# Shaping a nanobody against signal peptidase I

The target is signal peptidase I from unclassified Euryarchaeota.

Target sequence: MFPLARFRVVDDSMEPTLKPGDYVVVNRWAYRFRDPREGEVVLLRSPEGPRFLLKRVVNVVDREKVFVLGDNLERSRDSRHFGPVHRSAILGRVLLTAKP

Starting nanobody, numbered sequentially along the chain: EVQLVESGGGLVQAGGSLRLSCAASGFFLRYQPLGWYRQAPGKQRVVVASIFLGDRTNYPDSVKGRFTISRDNAKNTVYLQMNSLKPEDTAVYYCAKINIYNRRPSHWGQGTQVTVSS

In silico complex, binder last:
Amino acid sequence: MFPLARFRVVDDSMEPTLKPGDYVVVNRWAYRFRDPREGEVVLLRSPEGPRFLLKRVVNVVDREKVFVLGDNLERSRDSRHFGPVHRSAILGRVLLTAKP
Amino acid sequence: EVQLVESGGGLVQAGGSLRLSCAASGFFLRYQPLGWYRQAPGKQRVVVASIFLGDRTNYPDSVKGRFTISRDNAKNTVYLQMNSLKPEDTAVYYCAKINIYNRRPSHWGQGTQVTVSS
């Protein structure tokens, strides 16, 4: 399976860093050999339903969990609401952004 | 690596003012709570100002109205403006990165001495 995938940004939770309609390139193998680090933007499965989220890792809580925020603090639903997320929900690291 | 470097301390007469600076590196200031703490000789380190997401600030009654915490995200720097200084404000002042989840300091600067003479 190819480790890089392209995803379209659909919400405003990562503004101004990522805007609706932007594309991101995600490295789906980023965390096979190391843990997520503070500051990285990640693609994750939402703990609240069958959808994907883009968020920033702002604290590593313990070996298995991270605390994530959207860069658009007022409009993001994130770990302030649903708590830290298990690293198994993290699907990859955002490497690049592209505008349409 | 996380680093915090305080500056701006010194000797000042009672009633005077000082502005402390804390230069942060190794993390983005915008996404992290930060605080100023002080430690007087023979006493425990105590919080004197904190700033959380959305620029929400908190102060203990002993400094409220005299101390102001602020940040400049572009410079990755946090400030403490101290006005109407009293001899009891004499202490080493520390900048700290606060873990957003558990609300405890996780990293400390080296400190800067503030001495208020009568």

The structures and outcomes that follow are computed predictions, plausible but never checked by measurement.

## CDR3 and the start of CDR1

The first step is I100N, in the binder's CDR3 loop. The starting design cannot be placed reliably on the target, so I100 has no contacts to describe. Computed binding goes up sharply, and the mutation is carried forward. N100 hydrogen-bonds to target N59 through both its backbone and its side chain, and rests against target F67. An amide can pair with another amide in a way isoleucine cannot, which probably helps anchor the loop.

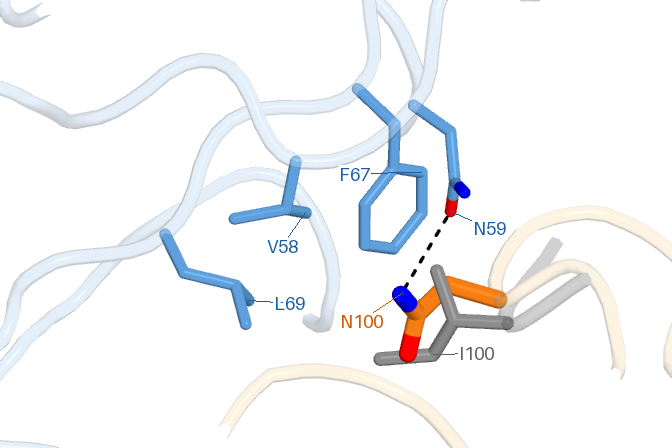
I100N beside target V58, N59, F67 and L69, with the old side chain in gray, the new one in orange and the target's residues in blue. Each close-up shows one of several predicted models, with close polar atoms joined by dashes; the description keeps to bonds found in a majority of the models.

Next, F27L changes a CDR1 phenylalanine that only grazes target E38. The predicted effect is negative, so F27 stays. The leucine makes no lasting contact with the target. Losing so faint a touch hardly explains the result, and the ring may matter more for supporting the shape of its own loop.

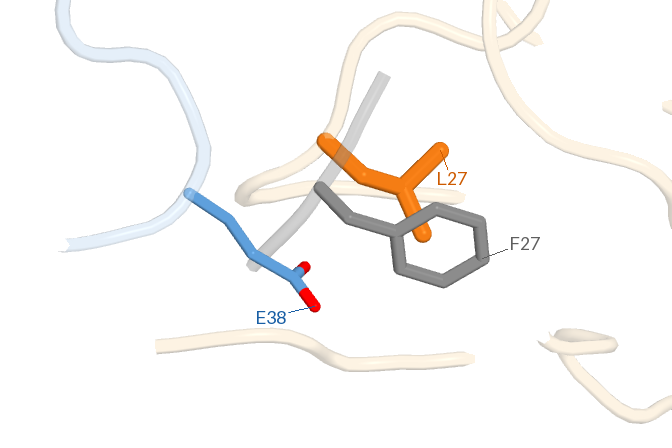
F27L, shown with target E38.

Back in CDR3, Y101N replaces a tyrosine that lies against target N59, V61 and F67. The result is a large predicted loss, and the tyrosine is kept. Asparagine still reaches V61 and F67 but no longer touches N59. A small polar group is probably a poor substitute for a broad ring over those two nonpolar side chains.

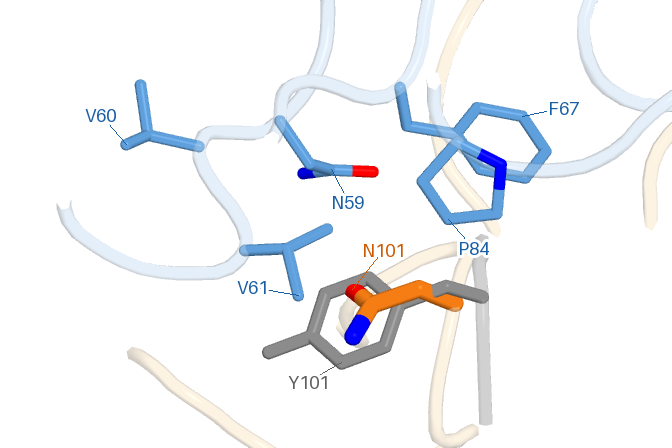
Y101N among target N59, V60, V61, F67 and P84.

N100D alters the binder asparagine that hydrogen-bonds to target N59 and touches F67. Predicted binding is greatly reduced relative to the best design so far, which retains N100. The variant has no dependable placement on the target. Aspartate has nearly the same shape as asparagine, but its side chain cannot donate a hydrogen bond, and its charge is probably costly to shield from water beside F67.

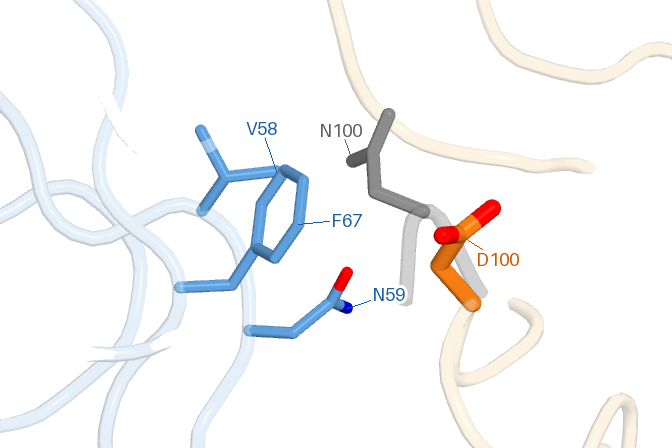
N100D with target V58, N59 and F67.

## CDR2

G54L adds a side chain where the binder's glycine has no persistent contact with the target. Predicted binding is improved, and L54 joins N100 in the best design so far. The leucine settles against target L73 and E74, and binder R30 also comes to touch L73. The likely benefit is extra buried surface, since leucine can cover both another leucine and the carbon stem of a glutamate.

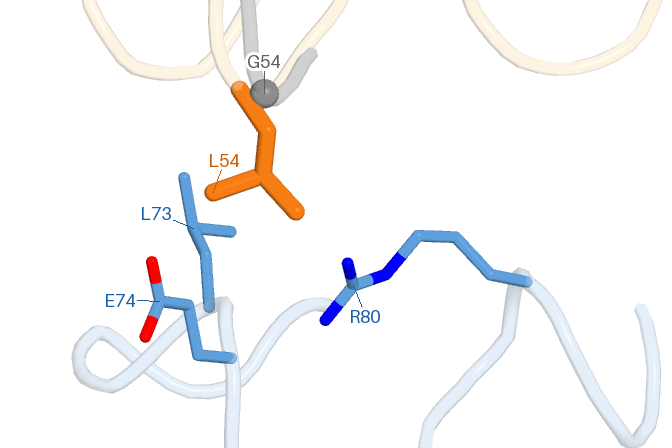
G54L near target L73, E74 and R80.

## The CDR3 asparagines and CDR1 position 31

With L54 in place, N100I restores the starting isoleucine at the position that pairs with target N59 and leans on F67. Computed binding goes down, so N100 remains. Isoleucine keeps the backbone hydrogen bond and touches both target residues, but the side-chain hydrogen bond is gone, and binder Y31 loses contact with target L69. This suggests that the amide contributes something packing cannot replace. Unlike the starting design, this variant has a defined placement, and L54 is the only difference between them.

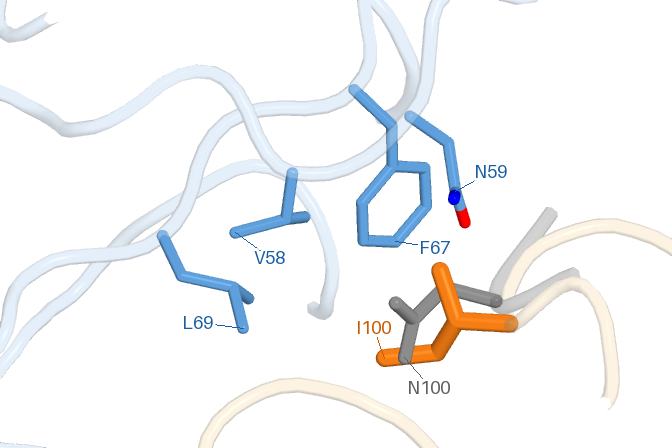
N100I with target V58, N59, F67 and L69.

One residue earlier, N99I replaces a binder asparagine that merely brushes target N59. The variant is expected to be a weaker binder and is set aside. Isoleucine brushes N59 just as lightly, so the contacts offer no explanation. One possibility is that a branched side chain suits the turn of this loop less well.

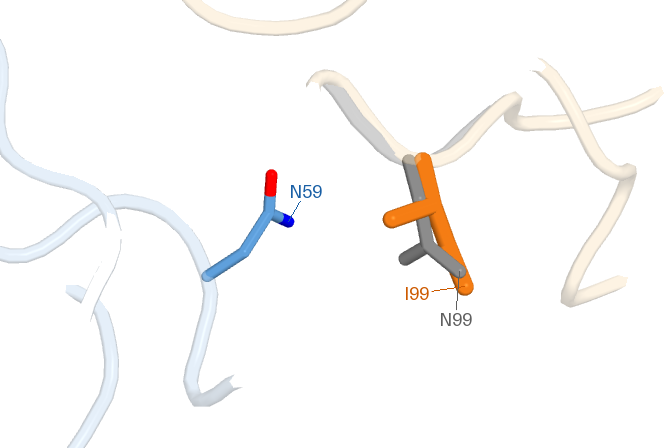
N99I next to target N59.

In CDR1, Y31K changes a tyrosine that sits against target R56, V58, L69 and D71 and hydrogen-bonds to D71. The predicted effect is strongly negative, and the mutation is dropped. With lysine here, the nanobody's position on the target becomes uncertain. Although lysine might seem a natural partner for D71, it would also bring a positive charge near R56 and the nonpolar V58 and L69, which probably outweighs any attraction.

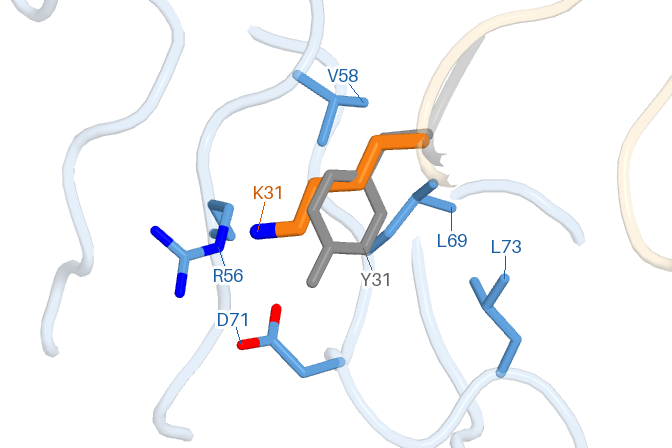
Y31K, laid onto the earlier design's pose, with target R56, V58, L69, D71 and L73.

N100Y puts an aromatic ring in place of the binder amide that bonds to target N59 beside F67. Computed binding goes down steeply, leaving the best design so far as it was. Tyrosine holds the backbone hydrogen bond and touches target F67 and R80, but it makes no side-chain bond to N59, and binder Y31 again parts from target L69. Isoleucine shares those losses at a smaller cost, so the ring's bulk may be an added burden.

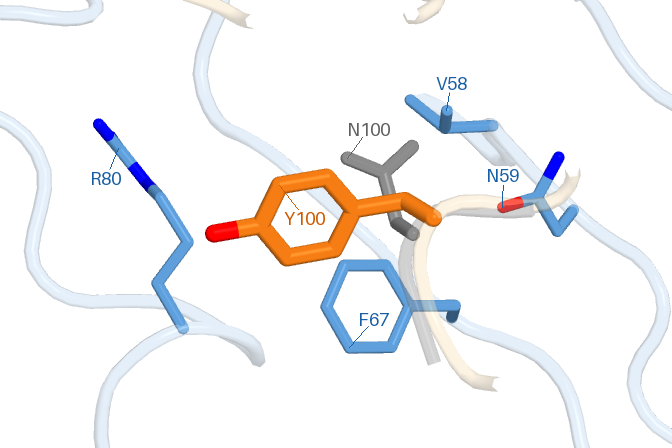
N100Y with target V58, N59, F67 and R80.

N100A trims the same asparagine, the partner of target N59 and F67, to a methyl side chain. This brings a predicted loss, and N100 is again retained. Alanine preserves the backbone bond and the F67 contact, while the side-chain bond disappears, as does the contact between binder Y31 and target L69. Taken together, the variants suggest that this site prefers a neutral amide: small or medium nonpolar groups cost something, and a negative charge or a large ring costs much more.

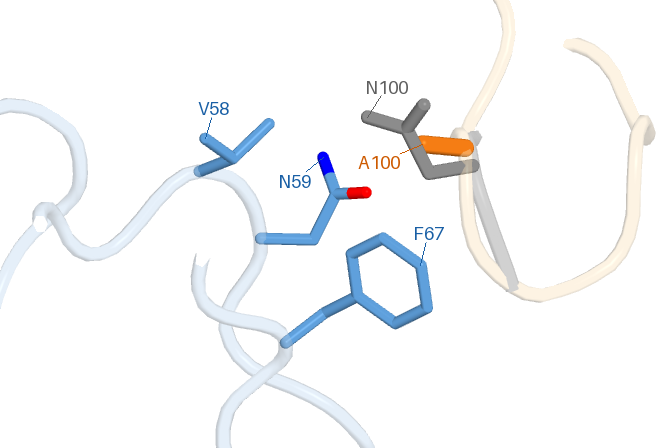
N100A beside target V58, N59 and F67.

Y31L exchanges the binder tyrosine that touches target R56, V58, L69 and D71, and hydrogen-bonds to the last of these, for leucine. The variant is expected to be a stronger binder and becomes the best design so far. L31 gives up R56 and D71 and nestles among target V58, L69 and L73. Elsewhere, binder F28 gains contacts with target G39 and R56, and binder L53 with target L73. All of L31's partners are nonpolar, so a good hydrophobic fit seems to matter more here than the hydrogen bond, a reading that also agrees with the lysine result.

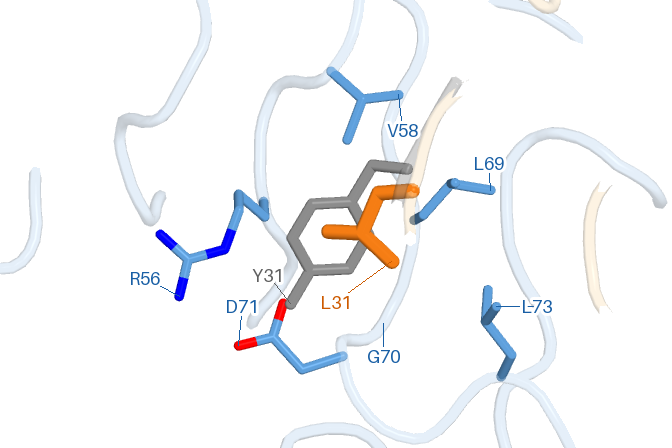
Y31L among target R56, V58, L69, G70, D71 and L73.

## Charged and aromatic side chains in CDR1 and CDR3

R30G removes the CDR1 arginine, which in the best design so far hydrogen-bonds to the backbone of target D71. Predicted binding is reduced by a wide margin, so R30 stays. Glycine has no stable contact with the target, the nanobody shifts position, and binder F28 loses target G39. The missing hydrogen bond may have held the loop in register, and glycine's flexibility could loosen it further.

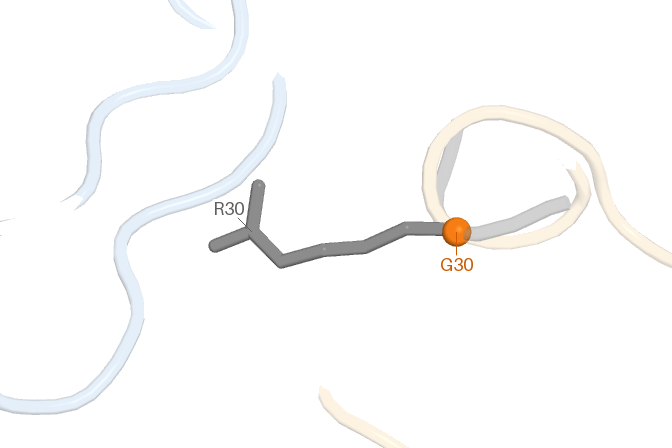
R30G, with the old binder laid onto the new pose and no target residue close enough to be drawn.

At the base of CDR3, K97H replaces a lysine that forms a salt bridge with target E38. The predicted effect is negative, and the lysine is kept. Histidine hydrogen-bonds to target N59 instead, while binder Q32 loses its own bond to N59. Binder L31 gains a contact with target D71, and binder F28 loses the one with target G39. Shorter and mostly uncharged, histidine probably cannot stand in for the ion pair, and its new bond seems only to trade one N59 partner for another.

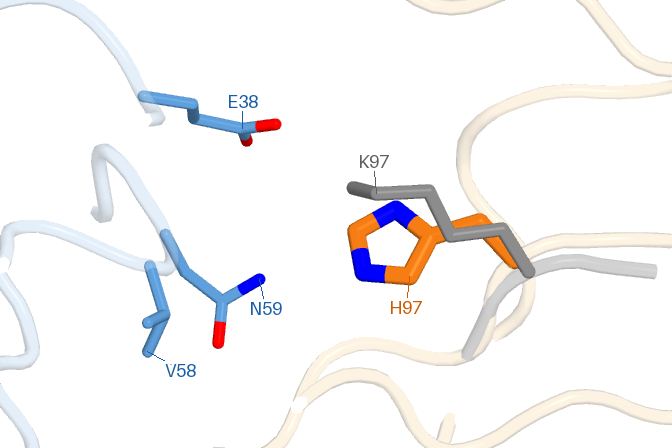
K97H with target E38, V58 and N59.

Y101R returns to the binder tyrosine that covers target N59, V61 and F67. Computed binding goes down heavily, and Y101 remains. No trustworthy arrangement of the complex emerges for this variant. Arginine is large where asparagine is small, yet both fare badly, which suggests that the patch needs the ring's nonpolar face and that size alone is not enough.

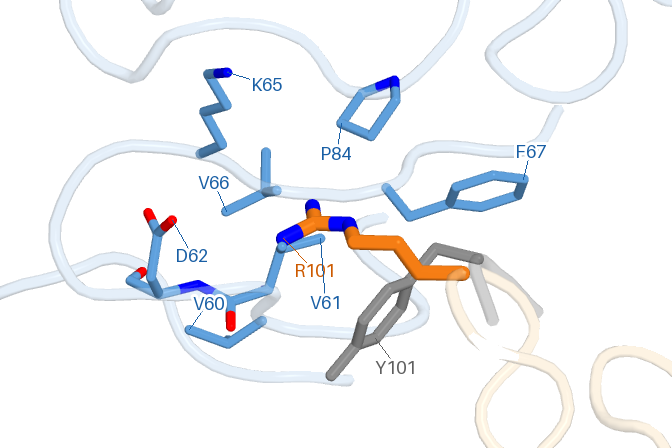
Y101R, laid onto the earlier design's pose, with target residues including V61, D62, K65 and F67.

In CDR1, F28T changes a phenylalanine that rests on target G39 and R56. Predicted binding is essentially unchanged, and the best design so far keeps F28. Threonine makes no sustained contact with the target, so the ring's contacts appear to be worth little. That also makes them an unlikely source of the predicted gain from Y31L, the step in which they appeared.

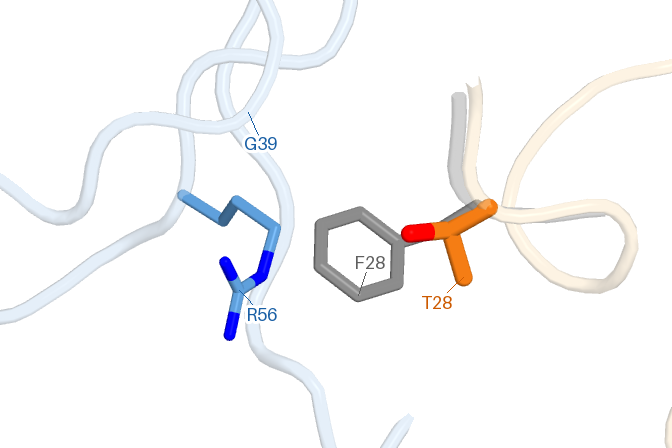
F28T near target G39 and R56.

R30H swaps the binder arginine that bonds to the backbone of target D71 for histidine. The predicted effect is about neutral, so the mutation is not carried forward. Histidine also hydrogen-bonds to that backbone, although binder F28 slips off target G39. Set beside the glycine result, this suggests that position 30 needs a hydrogen-bonding side chain more than it needs arginine's length or charge.

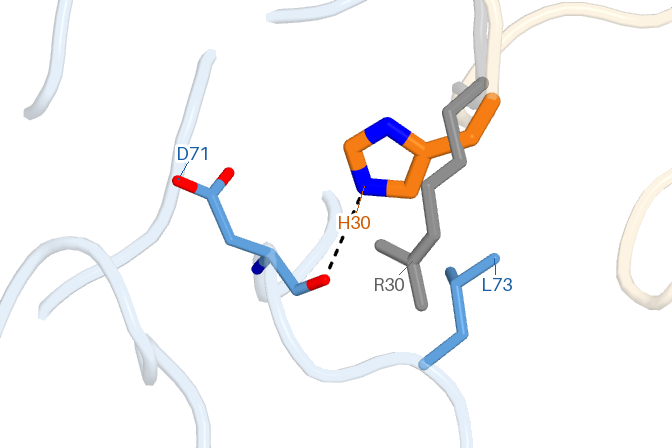
R30H with target D71 and L73.

## The whole interface

The best design overall is I100N/G54L/Y31L, which is expected to be a much stronger binder than the starting nanobody and has a confidently predicted interface.

Final sequence: EVQLVESGGGLVQAGGSLRLSCAASGFFLRLQPLGWYRQAPGKQRVVVASIFLLDRTNYPDSVKGRFTISRDNAKNTVYLQMNSLKPEDTAVYYCAKINNYNRRPSHWGQGTQVTVSS

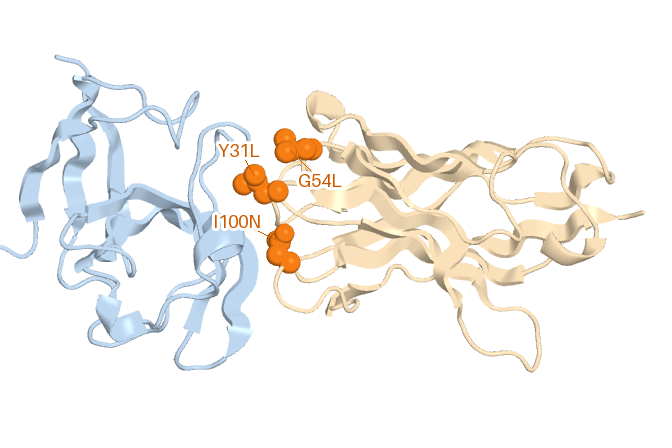
The final complex, with the target in pale blue, the binder in pale orange and the side chains that differ from the start as orange spheres.

In CDR3, the predictions favor a neutral amide at position 100 to pair with target N59, a tyrosine at 101 to cover target V61 and F67, and a lysine at 97 to meet target E38. Binder Q32 adds hydrogen bonds from CDR1 to target N59 and the backbone of V58, although no step tests its importance.

Around target V58, L69 and L73, the predictions favor aliphatic side chains, with leucine at binder positions 31 and 54. The untested binder L53 lies alongside them, against target L69, L73 and R80. Binder position 30 calls for a side chain that can hydrogen-bond to the backbone of target D71, and arginine and histidine serve about equally. Position 28 accepts threonine as readily as phenylalanine.

The largest predicted losses come from placing charge against the target's nonpolar surfaces (Y31K, N100D and Y101R), putting a bulky ring at 100, exchanging the ring at 101 for a small amide, or removing the side chain at 30. The predictions also favor keeping binder F27 and N99, even though both scarcely reach the target.